Side-chain replacements in a minibinder against a RelE family toxin

The starting design is a helical minibinder of 90 residues, and modelling finds no reliable way for it to sit on its target, a RelE family toxin from a bacterial toxin-antitoxin system.

Target: MPRLEFSDRFADDLSRVTSCKVEANIYAALDNVEAFGEFGSRLIPDSILRVFGEGVRKMVVSPFGLIYTYYPEKDLVAIEALIGWRTAR

Starting design: SEESLKRLLQLLILFMNLYMAAIEEDEEGKFDPDEVLKEFSKYLSPEVLKILKKIVKKIMSMSLEEMLEFEDAVMEFEAENKGSFIFLLQ

Here is the predicted structure of the unmutated complex.
């Protein structure tokens, strides 16, 4: 399984989540990314790609999108951000 | 088994994410559930894959709101049963 690295941006994003239910779902999504992150969606709006790079992927955790990059050569997943899912354009 | 269920739930969440992303980007017509399931078959027993295919058939008939509610319920079930403990301990 790859190593997970968490950006400062993601830590800040997570700190503003107030719902215990949504927070638990975020942890479940991180587990999914750890197991199957190489298959995450690459259908990312251009505005997000410009900020995080063209290699990012998305996992939906309503109302957020979990933004991450998979680096197979390093066996690493970089967790980049937690942003509004429907407003990510 | 517990491992088979966890893998089923994880792949189900992933399927819904791919489908919802295709809907959001107006690429529904290019989304091929059979190709996605072909890739997923590498990680599942034939028995579990059959269950996944039945659930996917239901998902493909859902509205976006129904799908978001279903995904939330699946993630909540996975979090309560095992997957979230690893991250909660970190």

Every structure here is computed, and every effect on binding is inferred from those models rather than measured. Each step alters the parent, the best design so far, and is compared with it. Residues belong to the binder unless assigned to the target.

Does asparagine in place of Glu71, in helix 4, hurt or help binding? Without a reliable pose, the glutamate has no known partner.

Prediction: It helps, and this becomes the parent. Asn71 hydrogen-bonds to the backbone of target Val60. A short, neutral amide probably suits this strand better than a longer, charged side chain.

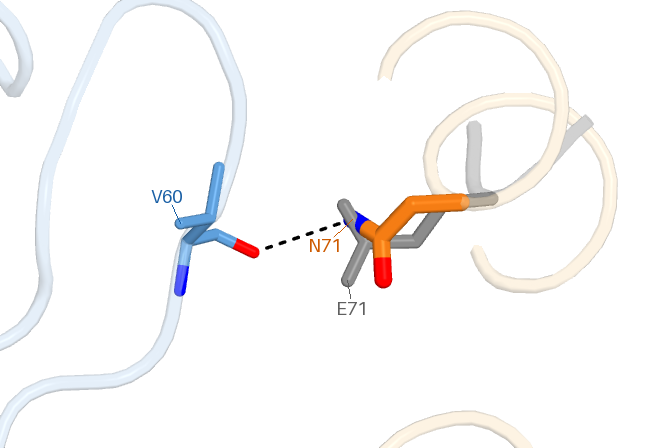
Asparagine in place of Glu71 beside target Val60, with the old side chain gray, the new one orange and target residues blue. The close-ups each come from a single predicted structure, whose polar contacts are dashed; only those that persist from model to model count as bonds in the text.

What are threonine in place of Gln10 and tryptophan in place of both Leu18 and Glu25 likely to do? These helix 1 residues rest on target Asn32 and Phe36, Ser41, and Leu43, respectively.

Prediction: Likely diminish binding greatly, so the parent stays. No dependable pose remains. Two bulky rings may crowd the target's loop, though threonine could share the blame.

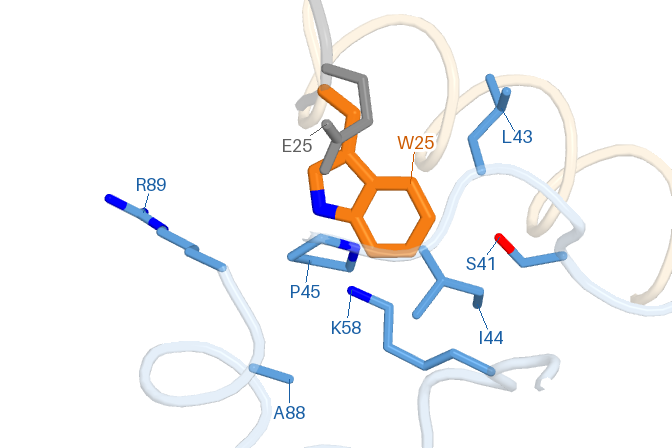
Tryptophan in place of Glu25, overlaid on the parent's pose near target Ser41, Leu43 and Pro45.

Can I order isoleucine in place of Gln10 and glutamine in place of Glu65 without losing binding? Gln10 lies against target Asn32 and Phe36; Glu65, in helix 4, has no regular partner.

Prediction: No, binding likely drops, and the parent stays. The pose becomes uncertain. Position 10 is the likelier cause, since a branched hydrocarbon lacks glutamine's reach and polar tip.

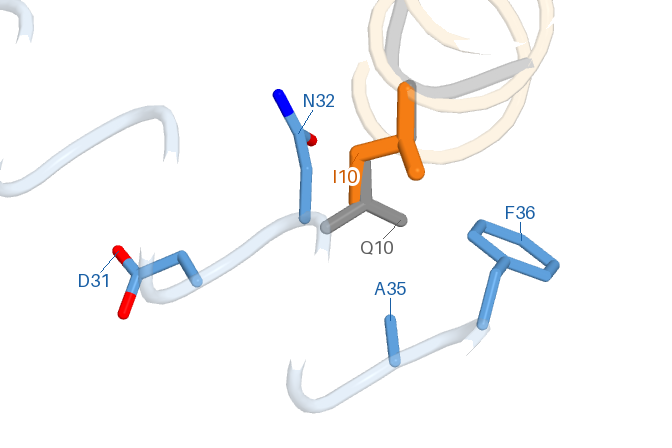
Isoleucine in place of Gln10, overlaid on the parent's pose near target Asn32 and Phe36.

Do lysine in place of Glu2, leucine in place of Met75 and aspartate in place of Ile86 hurt or help? Only Met75, in helix 4, has steady contacts, with target Asn25, Ala29, Met59 and Val61.

Prediction: They help, and all are carried forward. Leu75 trades target Met59 for Ala28, while Lys2 and Asp86 stay out of contact. The binder shifts: Gln10 moves to target Ala35, and Ile13 meets target Asn32 and Phe36. Compact leucine may fit this largely nonpolar patch better, but its share is not isolated.

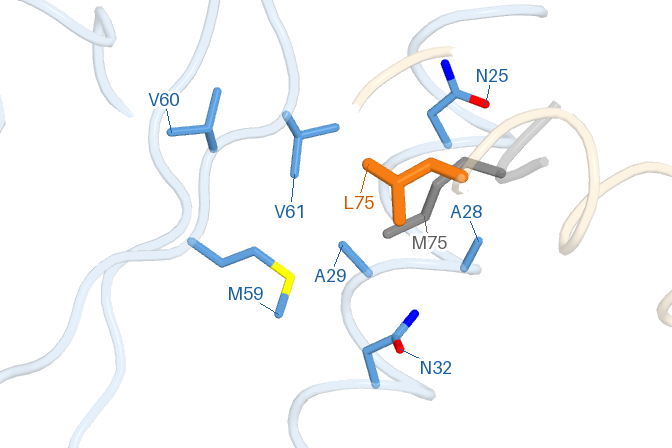
Leucine in place of Met75 among target Asn25, Ala28, Ala29, Met59 and Val61.

What should glutamate in place of Leu9, tryptophan in place of Val36 and isoleucine in place of Asn71 do? Leu9 grazes target Asn32, Val36 in helix 2 touches target Ile48, and Asn71 bonds to target Val60.

Prediction: Likely diminish binding greatly; the parent stays. The model no longer settles on a pose. Isoleucine's side chain cannot hydrogen-bond, a plausible cost alongside the added charge and bulk elsewhere.

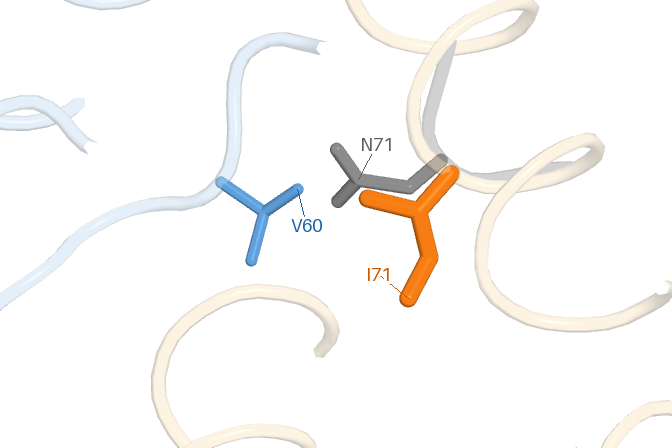
Isoleucine in place of Asn71, overlaid on the parent's pose beside target Val60.

Can I safely order tryptophan in place of Glu39, isoleucine in place of Asn71 and tyrosine in place of Leu75? Glu39, in helix 2, touches target Pro45, Asn71 bonds to target Val60, and Leu75 covers target Asn25, Ala28, Ala29 and Val61.

Prediction: No, binding likely drops, and the parent stays. Trp39 finds no partner and Ile71 only brushes target Val60. Tyr75 keeps leucine's contacts and bonds to that valine's backbone itself, but the pose shifts, separating Ile13 from target Phe36 and Leu14 from target Leu43. The new bond apparently cannot offset the losses.

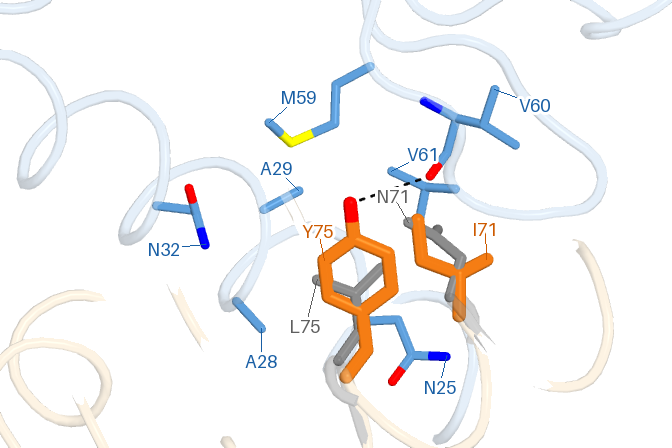
Tyrosine in place of Leu75 and isoleucine in place of Asn71 near target Ala28, Val60 and Val61.

Do phenylalanine in place of Leu11 and valine in place of Glu78 hurt or help? Leu11 leans on target Leu43, and Glu78, in helix 4, hydrogen-bonds to target Asn32.

Prediction: They hurt, so the parent stays. Phe11 keeps its partner, while Val78 swaps the bond for contact with target Ala28. Ile13 and Leu14 lose target Phe36 and Leu43, respectively. Either the missing bond or the larger ring could be responsible.

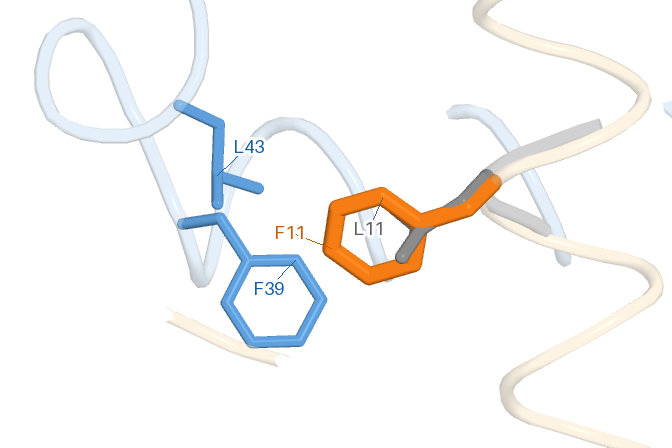
Phenylalanine in place of Leu11 near target Phe39 and Leu43.

What is aspartate in place of Glu78, the hydrogen-bond partner of target Asn32, likely to do on its own?

Prediction: Likely diminish binding; the parent stays. Asp78 keeps both the bond and the charge, so the contacts do not explain the drop. Aspartate's shorter reach or weaker preference for helices may matter.

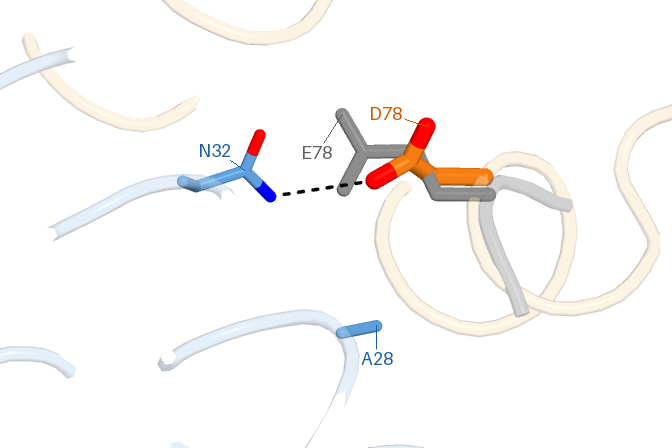
Aspartate in place of Glu78 near target Ala28 and Asn32.

Can I order isoleucine in place of Asn17 and tryptophan in place of Glu76 without losing binding? Asn17, in helix 1, touches target Met59 and bonds to the backbone of target Val60. Glu76, in helix 4, forms a salt bridge with target Lys21.

Prediction: No, binding likely drops sharply, and the parent stays. Ile17 still touches target Met59, Trp76 lies against target Lys21 and Asn25, and Phe31 reaches target Phe52. Both polar links are gone, however, and nonpolar contact seems a poor substitute.

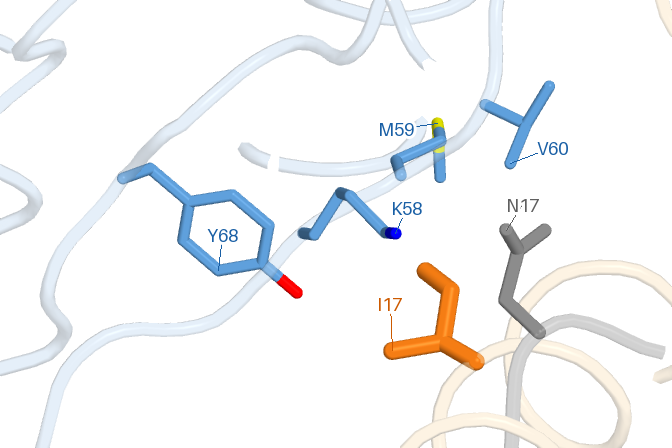
Isoleucine in place of Asn17 beside target Lys58, Met59 and Val60.

Do glutamine in place of Glu25 and threonine in place of Glu76 hurt or help? Glu25 currently has no steady partner, and Glu76 pairs with target Lys21.

Prediction: They help, and both join the parent. Gln25 skims target Val51, and Thr76 hydrogen-bonds to target Asn25. The salt bridge is evidently dispensable, perhaps because a small hydroxyl side chain supplies another polar link, though Gln25 may contribute too.

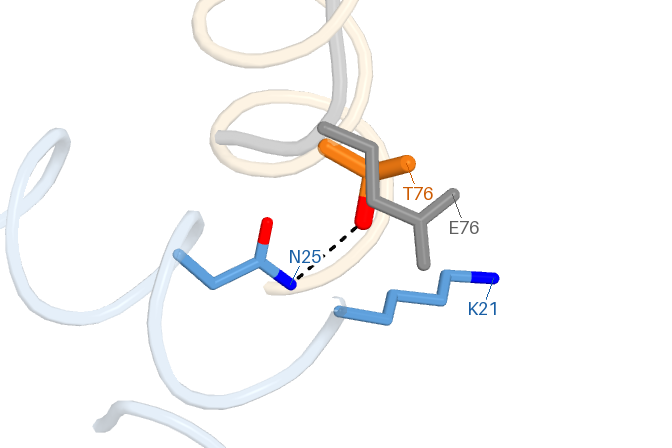
Threonine in place of Glu76 near target Lys21 and Asn25.

What are lysine in place of Glu39 and glutamate in place of Lys53 likely to do? Glu39 touches target Pro45; Lys53, in helix 3, makes no lasting contact.

Prediction: Likely enhance binding, and both are kept. Neither new residue holds the target, but the pose shifts. Gln10 returns from target Ala35 to Asn32 and Phe36, Leu11 moves from target Phe39 to Phe36, and Arg7 leaves target Phe39. The benefit appears indirect, possibly through this reseating of helix 1.

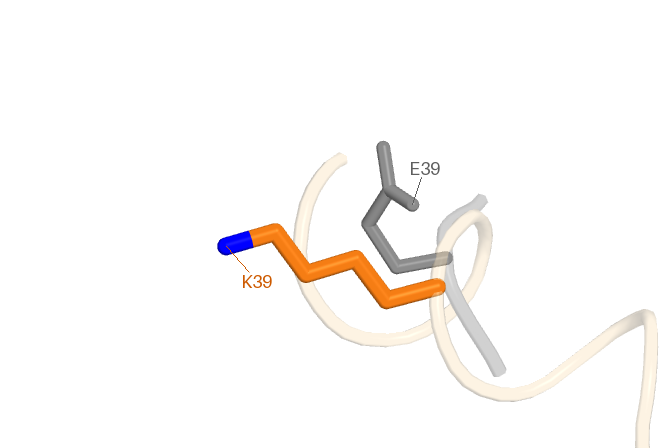
Lysine in place of Glu39, with the old binder overlaid on the new pose and no target residue near enough to draw.

Can I safely order glutamate in place of Ser4, methionine in place of Phe40 and alanine in place of Val56? These sit in helices 1, 2 and 3, none in steady contact with the target.

Prediction: No, binding likely drops sharply; the parent stays. Met40 gains target Phe39 and Leu14 gains target Met59, while Glu27 loses target Leu43. These changes hardly explain so large a fall. Trimming two hydrophobic side chains may loosen the binder's own core.

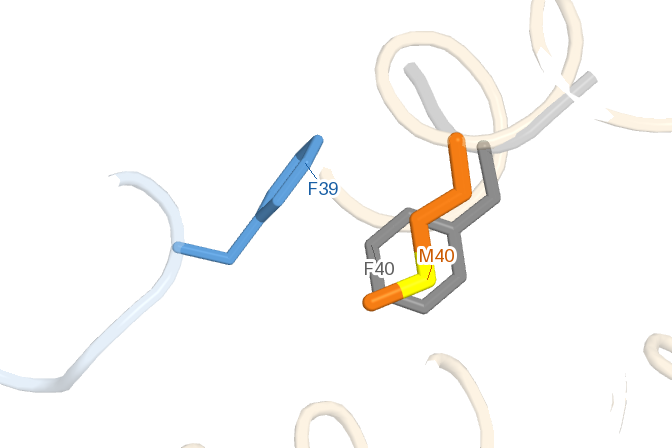
Methionine in place of Phe40 beside target Phe39.

Do isoleucine in place of Leu18 and proline in place of Leu75 hurt or help? Leu18 rests on target Gly40 and Ser41, and Leu75 on target Asn25, Ala28, Ala29 and Val61.

Prediction: They hurt badly, and the parent stays. No trustworthy pose emerges. Proline lacks the backbone hydrogen a helix needs and probably distorts helix 4, although isoleucine may add to the damage.

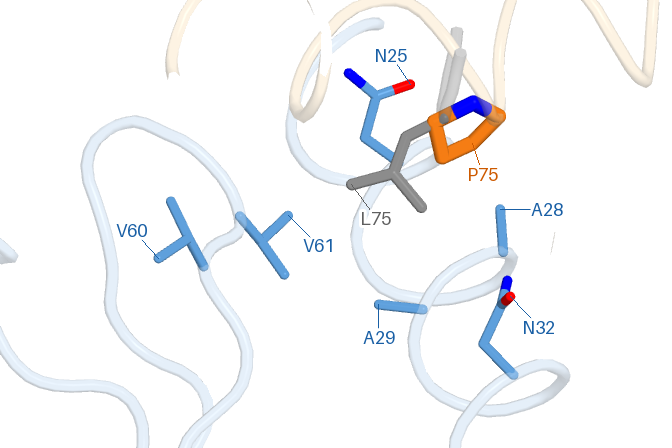
Proline in place of Leu75, overlaid on the parent's pose near target Asn25, Ala28, Ala29 and Val61.

What should serine in place of Ala21 and glutamine in place of Glu27 do? Ala21, in helix 1, grazes target Ser41 and Leu43; Glu27, in a loop, lies against that leucine.

Prediction: Likely nothing, so the parent stays. The contacts persist, presumably because both replacements roughly preserve size and the contact at 27 needs no charge.

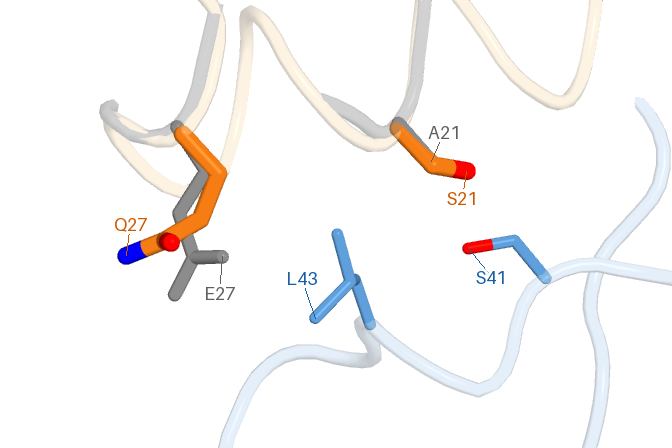
Serine in place of Ala21 and glutamine in place of Glu27 near target Ser41 and Leu43.

Can I order phenylalanine in place of Leu11 and glutamate in place of Ala21 without losing binding? Leu11 now touches target Phe36, while Ala21 brushes target Ser41 and Leu43.

Prediction: No, binding likely drops; the parent stays. The pose shifts, Phe11 moves to target Phe39, and Glu21 has no steady partner. Gln10 slips from target Asn32 and Phe36 to Ala35, and Leu14 loses target Phe39. Extra bulk at either position may unseat helix 1.

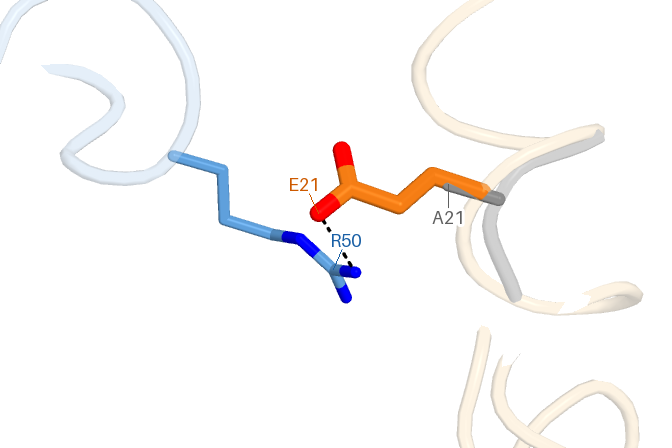
Glutamate in place of Ala21 near target Arg50, with the old binder overlaid on the new pose.

Do phenylalanine in place of Gln10 and alanine in place of Asn17 hurt or help? Gln10 meets target Asn32 and Phe36; Asn17 touches target Met59 and bonds to target Val60.

Prediction: They hurt badly, and the parent stays. Phe10 and Ala17 merely skim target Asn32 and Lys58, respectively. The binder shifts, pulling Leu11, Leu14 and Leu18 off target Phe36, Phe39 and Ser41. As with isoleucine at 17, the missing backbone bond is a plausible cause, though not an isolated one.

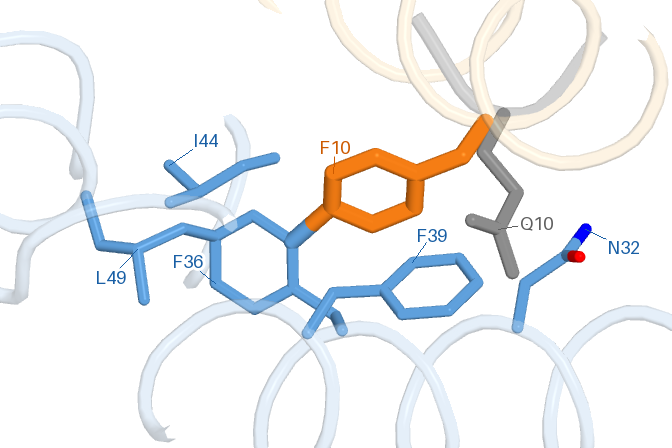
Phenylalanine in place of Gln10 near target Asn32, Phe36 and Phe39, with the old binder overlaid on the new pose.

What are phenylalanine in place of Leu18 and methionine in place of Leu68 likely to do? Leu18 covers target Gly40 and Ser41, and Leu68, in helix 4, contacts target Trp85.

Prediction: Likely diminish binding greatly; the parent stays. Phe18 retains only target Gly40, while Met68 keeps target Trp85 and adds Val60. A rigid ring may fit the loop poorly, but the contacts leave the size of the drop unexplained.

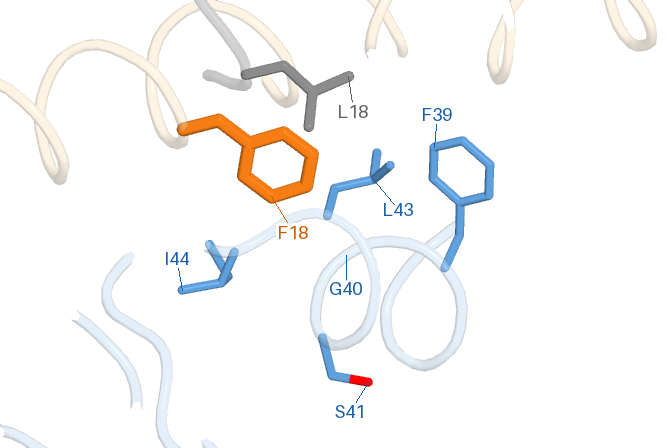
Phenylalanine in place of Leu18 near target Gly40, Ser41 and Leu43.

Can I safely order arginine in place of both Gln10 and Leu18? The glutamine touches target Asn32 and Phe36, the leucine target Gly40 and Ser41.

Prediction: No, binding likely drops, and the parent stays. Arg10 adds target Ala35, and Arg18 keeps target Ser41 and bonds to the backbone of target Phe39, while Thr76 loses contact with target Lys21. The cost of partly burying two charges may outweigh the new contacts.

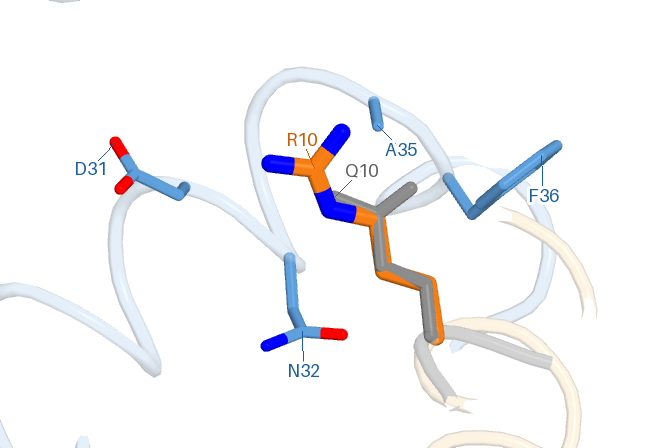
Arginine in place of Gln10 near target Asp31, Asn32, Ala35 and Phe36.

Do alanine in place of Leu18 and methionine in place of Leu75 hurt or help? Leu18 sits on target Gly40 and Ser41, and Leu75 on target Asn25, Ala28, Ala29 and Val61.

Prediction: They hurt, so the parent stays. Ala18 scarcely reaches target Ser41, and Met75 trades target Ala28 for Met59. Ile13 and Glu78 both lose target Asn32, although Gln10 gains a backbone hydrogen bond with it. Leucine's shape probably suits both sites better.

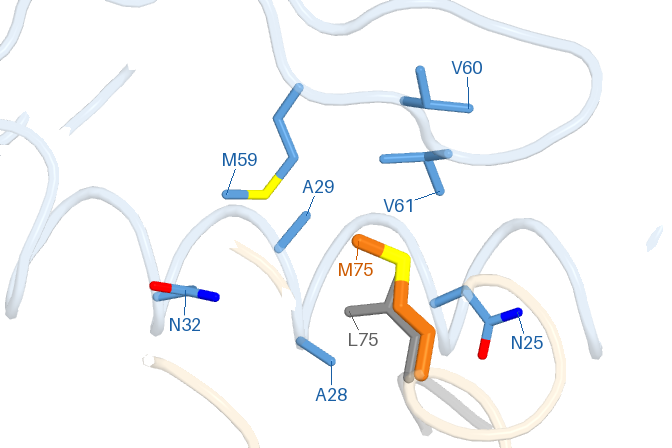
Methionine in place of Leu75 among target Asn25, Ala28, Ala29, Met59 and Val61.

The best design overall is the parent formed when Lys39 and Glu53 join Lys2, Gln25, Asn71, Leu75, Thr76 and Asp86. It has a confident modelled interface and far better predicted binding than the start.

Final design: SKESLKRLLQLLILFMNLYMAAIEQDEEGKFDPDEVLKKFSKYLSPEVLKILEKIVKKIMSMSLEEMLEFNDAVLTFEAENKGSFDFLLQ

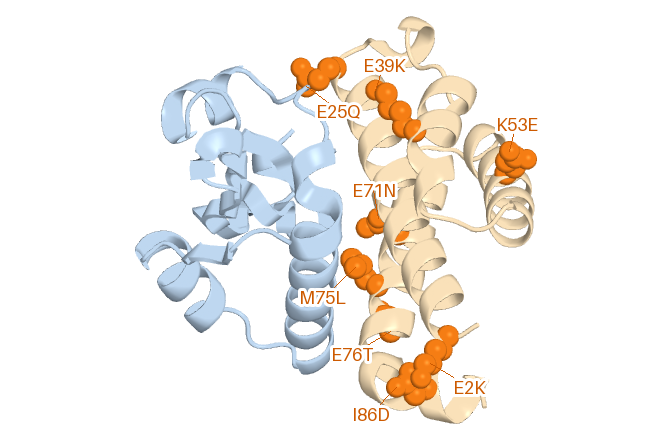
The final complex, with the target pale blue, the binder pale orange and side chains that differ from the start as orange spheres.

Against this target, the predictions favor an interface carried mainly by helices 1 and 4. Asparagines at 17 and 71 hydrogen-bond to the backbone of target Val60, and only Asn71 has its benefit shown in isolation. Leucines supply nonpolar contact: Leu11 and Leu14 on target Phe36 and Phe39, Leu18 on target Gly40 and Ser41, Leu68 on target Trp85, and Leu75 on target Ala28, Ala29 and Val61. The target's polar helix residues suit polar partners, with Gln10 and Glu78 at its Asn32, and Asp72 and Thr76 at its Asn25. Glu24 and Lys82 add salt bridges to target Lys58 and Asp31.

The predictions disfavor shortening Glu78 and, with less certainty because the replacements come in groups, removing either asparagine's amide, replacing Gln10 or Leu18, enlarging Leu11, putting proline in helix 4 or trimming the binder's likely core. They favor side chains that fit their patch over those that simply touch more of the target.